Target, the putative flagellar modification protein FlaG/FlmH from Helicobacter (possibly a single domain of it): MAKIFCFAGMDAINFIDLSEEEIFQVLAFRNHPEISRWMYDASPISLQRHLQFLENLKHSASSCYWLFKKEGQALGVGSITRRNFSHKSAHFGLYKNPNERRAGDGILQFLEHIAFDHLGLHSVVLEVMEENQRAIACYERNGFVRTGTLQEYVFVNQQYQDVFIYGKINPQHSPSCSRD

Starting design, a 67-residue minibinder: QKMSRKSLAKLYRRMLKLAKESMNGNPEMIEEAKEYIAKLAKKRGLDIDYESFFDSDDDDDAAAAAQ

In silico complex, binder last:
């Protein structure tokens, strides 16, 4: 049974529990040009592929997606994927409702709450195109650290671009020594 | 809680608007979404006239907005 999380005045609704309208809302966010341009596959996702993806999530042990809402307004999507239960690590993903200003920090903080406080993960990582300066700024002000570069990893706008790897260690797991 | 027939129609029109936005104008994808929404409406007991329902814009909202 999926669990609805609440944090900082927001609700996180698991993708396996989306309403009929919410299924279309998240597809509209994902396919919006301001969002899709930052995806590895920038082409629009058909409804059939979207519905199959939602069905596949019901059987996934390692991937969860949430729709984040505040006061009835959909703020965006966040995900925890590729969970490794032995190492307590995972990947973050997020994209906001393109019509919501400054929703990125709230979504990221809620994902951290789920990952570190509810799931007890030790480390999380994410990948971001170097040209996505707004997302990079959001990660850095929330304590994410650049840990690597996938050199010329994507081909966009008729040129190869780097992808940066950002990571964060669970603050409650950091010892008093200088190692995280 | 059960929705009224009018509220269901408004819901499915909102869903169609979202589908049109998300398909970037692709007519095959939009037609797929219309068929899916028609199936959902039928399951909830809302028999819709395909042409009038899907070809109408949100005229009530446009009229209320005072263009």
């Amino acid at each position: 049974m999926a669990k609805i999380f609440c944090f900082a005045g927001m609700d996180a609704i698991n993708f396996i529990d989306l309403s009929e309208e919410e299924i279309f809302q998240v597809l509209a966010f994902r396919n919006h040009p301001e969002i899709s341009r930052w995806m590895y596959d920038a082409s629009p996702i058909s409804l059939q592929r979207h519905l199959q993806f939602l069905e596949n999530l019901k059987h996934s042990a390692s991937s969860c997606y949430w729709l984040f809402k505040k006061e009835g307004q959909a703020l965006g999507v966040g995900s925890i994927t590729r969970r490794n239960f032995s190492h307590k690590s995972a990947h973050f993903g997020l994209y906001k409702n393109p019509n919501e200003r400054r929703a990125g920090d709230g979504i990221l903080q809620f994902l951290e709450h789920i990952a570190f406080d509810h799931l007890g993960l030790h480390s999380v990582v994410l990948e971001v195109m170097e040209e996505n300066q707004r997302a990079i700024a959001c990660y850095e002000r929330n304590g994410f650290v650049r840990t690597g570069t996938l050199q010329e990893y994507v081909f966009v706008n008729q040129q190869y671009q780097d992808v940066f790897i950002y990571g964060k260690i669970n603050p409650q797991h950091s010892p008093s020594c200088s190692r995280d | 809680q059960k929705m009224s027939r009018k509220s269901l129609a408004k819901l499915y029109r909102r869903m169609l608007k979202l589908a049109k936005e998300s398909m970037n104008g692709n007519p095959e994808m939009i037609e797929e979404a219309k068929e899916y929404i028609a199936k959902l409406a039928k399951k909830r007991g809302l028999d819709i006239d395909y042409e009038s329902f899907f070809d109408s814009d949100d005229d009530d909202d446009a009229a209320a907005a005072a263009q």

The site was a largely helical surface of the target, with the acidic Glu20 and Glu21 at one end and Phe24, Leu27, Ala28, Leu47 and Leu51 forming a hydrophobic patch. Binder helix 1 ran from the glutamates across Phe24 to Asn31, while helix 2 reached Glu20, Phe24 and the stretch from Ser46 to Leu51.

All structures and outcomes here were computed, and binding was never measured. Each candidate was compared with the template, the best design up to that point.

## Candidate 1: R5K

R5K was predicted to be advantageous. Neither arginine nor lysine made steady contact with the target from this spot in helix 1. Binder Leu18 newly touched target Ala28, but the contacts offered no clear explanation for the gain. This candidate became the template.

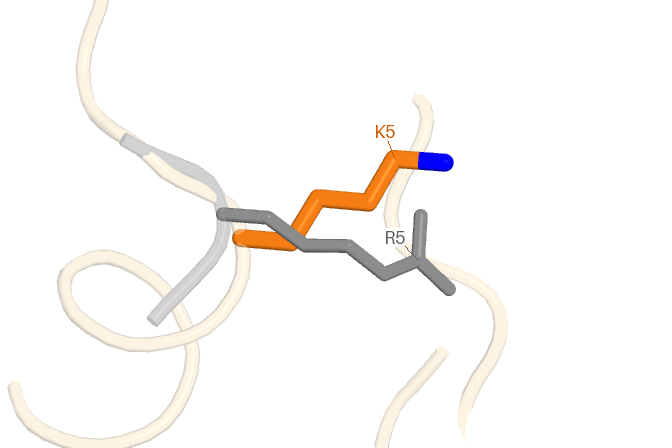
R5K, with the old side chain in gray and the new in orange; target residues, blue in the close-ups, are too distant to appear here. These views use one predicted model apiece and draw its polar contacts as dashes; a bond that most other predictions lack is treated as absent in the text.

## Candidate 2: R14Q and L18Y

Together, R14Q and L18Y gave a predicted loss. In helix 1, neutral Gln14 only grazed target Glu21, with which arginine had formed a salt bridge. Tyr18 kept leucine's contacts with target Phe24, Gln25 and Ala28, reached Glu21 and hydrogen-bonded to Gln25. The lost charge pair may have outweighed these additions, though neither swap was tested alone. Both were dropped.

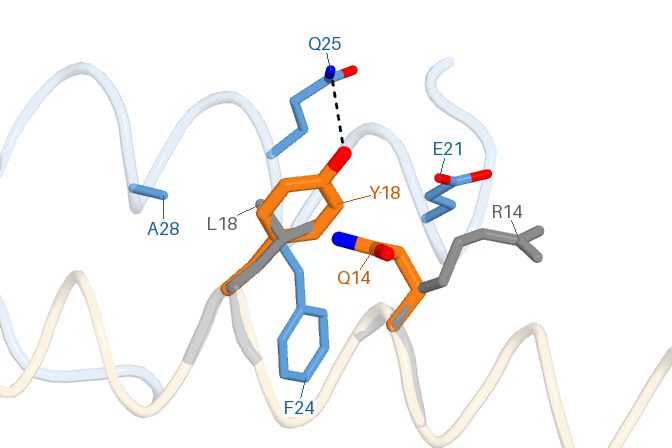
L18Y and R14Q beside target Glu21, Phe24, Gln25 and Ala28.

## Candidate 3: M29T

M29T brought a large predicted loss and was discarded. Met29, in helix 2, had rested against target Ser46, and threonine lost that contact. Binder Glu32 shifted its packing from target Gln48 to Leu47, and binder Tyr12 lost its hydrogen bond to Glu20. A short, β-branched residue may lack both the reach and the helix preference suited to this position.

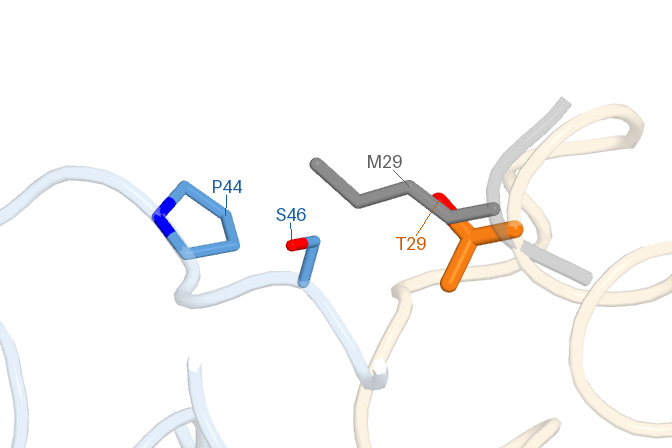
M29T near target Pro44 and Ser46.

## Candidate 4: N24Y

N24Y was predicted to be severely damaging. Asn24, in the loop after helix 1, had only brushed target Asn31 and Pro44. Tyrosine lay against Asn31, His32 and Pro33 and hydrogen-bonded to the His32 backbone, while binder Glu32 lost its packing against target Gln48. Despite its added contacts, the ring may have been too bulky for this turn. The template stood.

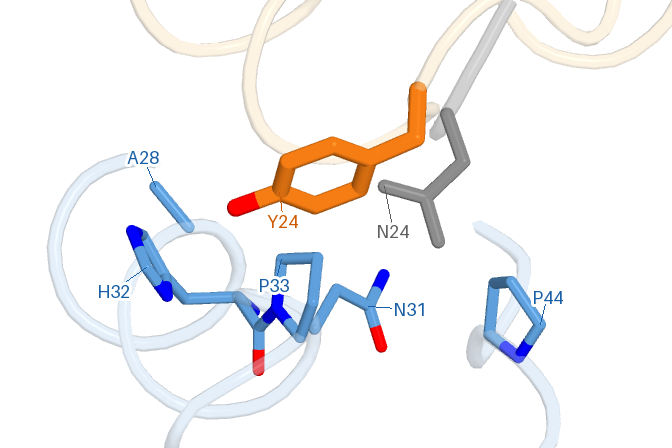
N24Y with target Ala28, Asn31, His32, Pro33 and Pro44.

## Candidate 5: Y12V and E32D

The pair Y12V and E32D was predicted to be damaging and was not kept. Valine in helix 1 could not replace tyrosine's hydrogen bond to target Glu20. In helix 2, Glu32 had leaned on target Gln48 and hydrogen-bonded to its backbone, whereas the shorter aspartate only skimmed Leu47. Both new residues also favor helices less, so either could have contributed.

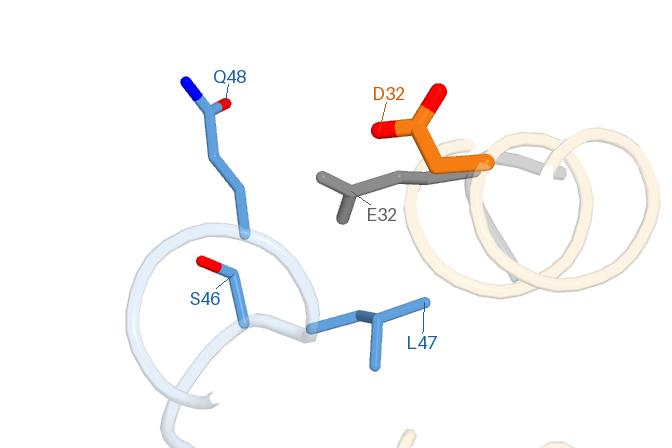
E32D beside target Ser46, Leu47 and Gln48.

## Candidate 6: I37M

A predicted loss followed I37M. Both side chains touched target Phe24 from helix 2, and the only contact lost was between binder Leu18 and target Ala28. The contacts explained little, though flexible methionine may have supported the helix pair less firmly. Ile37 stayed.

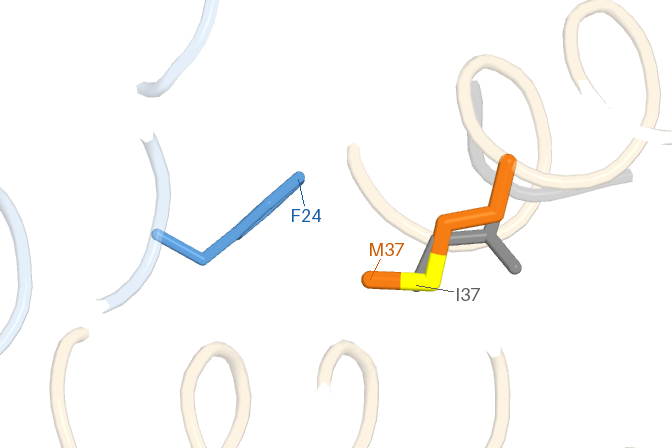
I37M next to target Phe24.

## Candidate 7: L18V and R44K

Combining L18V with R44K was predicted to be damaging. The smaller Val18 held on to target Phe24 but fell short of Gln25 and Ala28. In helix 2, Lys44 kept arginine's charge without keeping its salt bridge to target Glu20. Binder Tyr12 also lost its bond to Glu20, and Ser22 its contact with target Leu27. New contacts with target Pro44 and Leu47 apparently did not compensate, and both swaps were set aside.

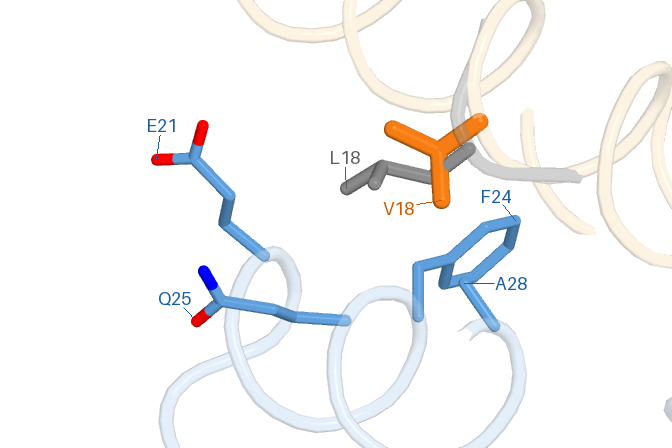
L18V with target Glu21, Phe24, Gln25 and Ala28.

## Candidate 8: M15I and M29E

M15I with M29E produced a predicted gain. Ile15, in helix 1, covered target Glu20, Glu21 and Phe24 as methionine had, and Glu29 still reached Ser46. Binder Tyr12 settled against Glu20, although the Leu18 contact with target Ala28, the Ile37 contact with Phe24 and the Glu32 hydrogen bond to Gln48 disappeared. Isoleucine may have filled the space more rigidly, or glutamate may have suited a polar edge; their contributions could not be separated. Both entered the template.

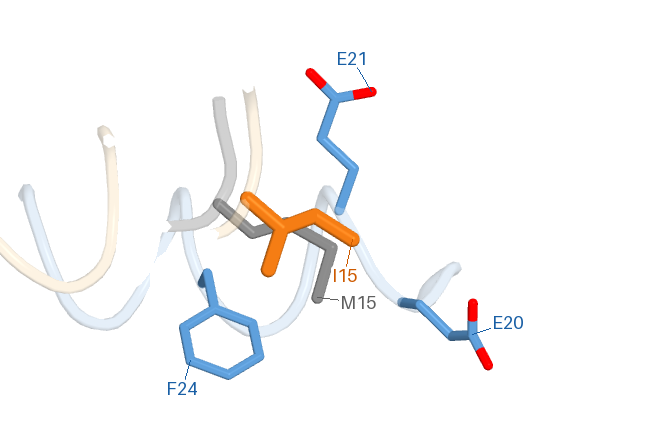
M15I against target Glu20, Glu21 and Phe24.

## Candidate 9: S22L and E32G

S22L plus E32G was predicted to be highly damaging, and the binder could no longer be placed reliably on the target. Ser22, late in helix 1, had nestled against target Leu27 and Ala28, while Glu32 had only lightly touched Gln48. Leucine may have crowded a tight spot, or glycine may have loosened helix 2. Neither was retained.

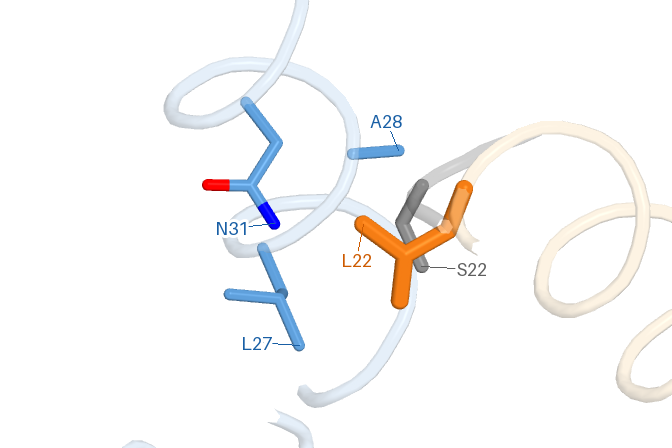
S22L near target Leu27, Ala28 and Asn31.

## Candidate 10: S22A

S22A was predicted to be advantageous and joined the template. Alanine preserved serine's contacts with target Leu27 and Ala28, as well as the backbone hydrogen bond to Asn31. With the contacts unchanged, the likely explanation was chemical: a methyl group suits nonpolar neighbors better than a hydroxyl does, and alanine stabilizes helices.

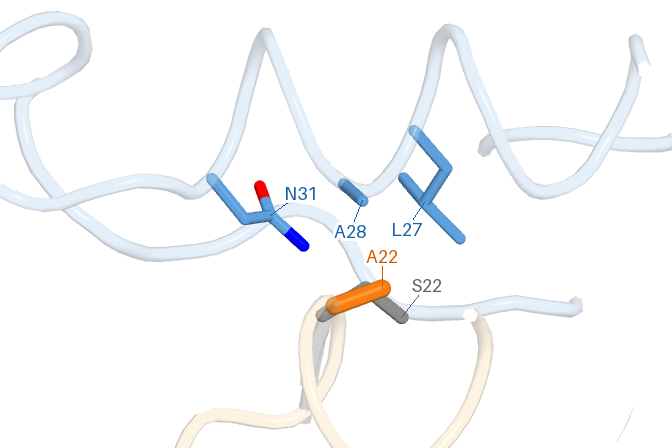
S22A near target Leu27, Ala28 and Asn31.

## Candidate 11: I48L

I48L was predicted to be tolerated, with no real change. This binder loop position made no lasting contact with the target as either isomer, consistent with the neutral result. The template kept isoleucine.

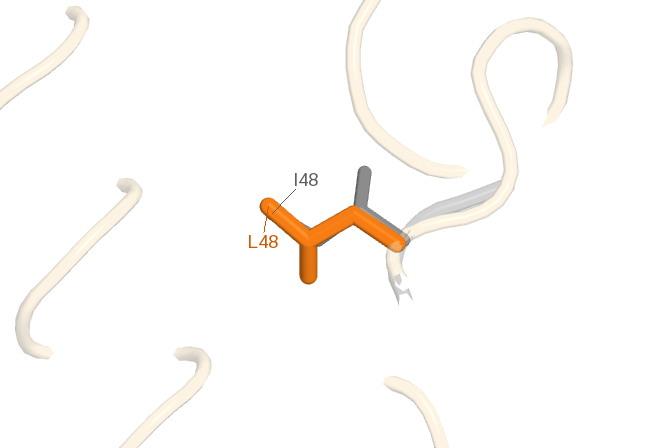
I48L, with no target residue close enough to be drawn.

## Candidate 12: Y12L

Y12L gave neither a predicted gain nor a loss and was not adopted. Leucine gave up tyrosine's packing and hydrogen bond with target Glu20, and the salt bridge from binder Arg44 vanished too. Binder Tyr36, however, formed a new hydrogen bond to Glu20, suggesting that this glutamate could change partners at little cost.

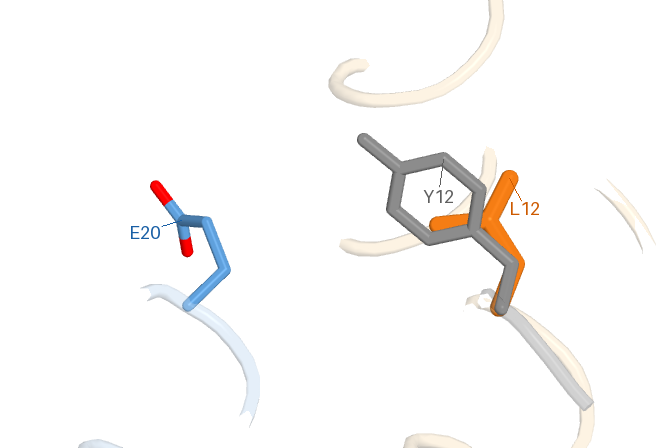
Y12L beside target Glu20.

## Candidate 13: N24G

N24G was predicted to be tolerated, leaving the template as it was. Asn24 had by then acquired a hydrogen bond to the backbone of target Asn31. Glycine lost it, while binder Met23 gained contact with target Leu27. Set against N24Y, this suggested that avoiding bulk mattered more here than making a bond.

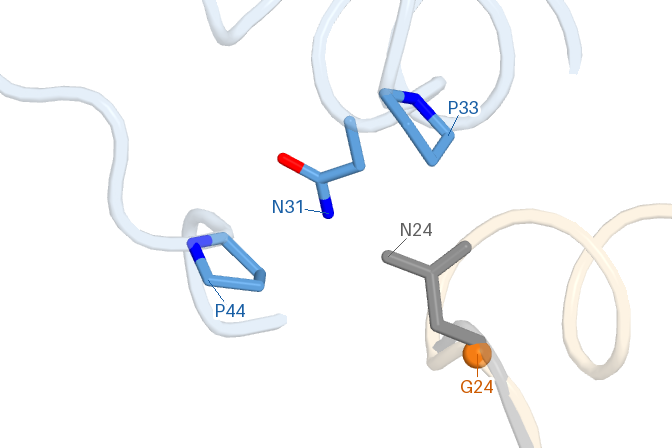
N24G with target Asn31, Pro33 and Pro44.

## Candidate 14: R44Y

The predicted loss from R44Y was large, and no trustworthy binding arrangement emerged. Tyrosine could not reproduce arginine's salt bridge to target Glu20. Since candidate 12 had lost that bridge harmlessly, a poor fit of the rigid ring or the removal of positive charge probably also mattered. Arg44 remained.

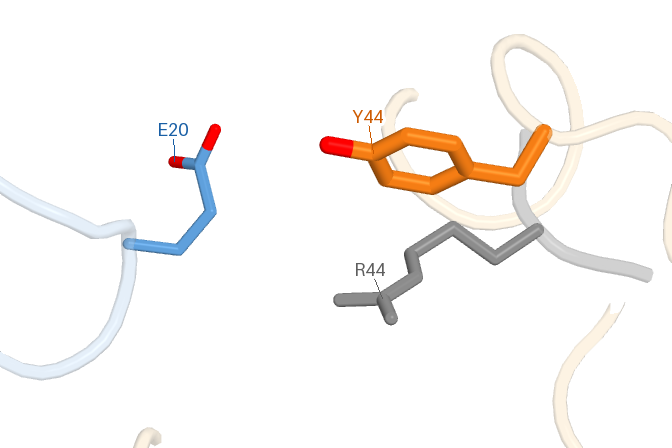
R44Y beside target Glu20.

## Candidate 15: A19M

A19M was predicted to be damaging and was rejected. From helix 1, alanine had touched only target Phe24, whereas methionine also reached Leu27 and Leu47. Binder Met23 picked up target Ser46, and binder Leu40 moved from Glu20 to Phe24. The extra bulk may have pushed an already snug interface out of position.

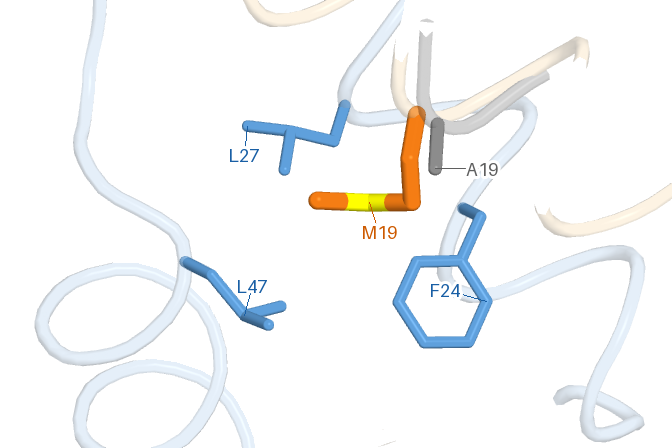
A19M among target Phe24, Leu27 and Leu47.

## The final design

Candidate 10 was the best overall, carrying R5K, M15I, S22A and M29E. It represented a large predicted gain over the start, and its interface was modelled with confidence.

Final sequence: QKMSKKSLAKLYRRILKLAKEAMNGNPEEIEEAKEYIAKLAKKRGLDIDYESFFDSDDDDDAAAAAQ

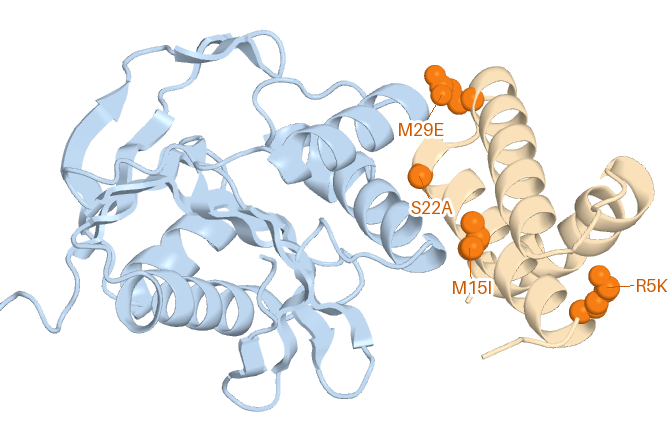
The final complex, with the target in pale blue, the binder in pale orange and side chains that differ from the start as orange spheres.

## What the target wanted

The predictions favored a close hydrophobic fit around target Phe24, supplied by binder Ile15, Leu18, Ala19 and Tyr36, with Met23 and Tyr36 covering target Leu47. Alanine was preferred at binder positions 19 and 22, where helix 1 lay close to the target. Isoleucine fared better than methionine at 37, even though it ended without a steady target contact.

At the acidic end, the favored designs paired binder Arg14 with target Glu21 and Arg44 with Glu20, although Arg14 was only ever replaced alongside another swap. Position 12 accepted tyrosine or leucine. Near target Ser46, binder position 29 appeared to need a long side chain, methionine or glutamate.

The predictions argued against threonine at 29, tyrosine at 24 or 44, and methionine at 19. Larger side chains that added contacts repeatedly came with predicted losses, while the gains came with swaps of similar or smaller size that preserved the fit.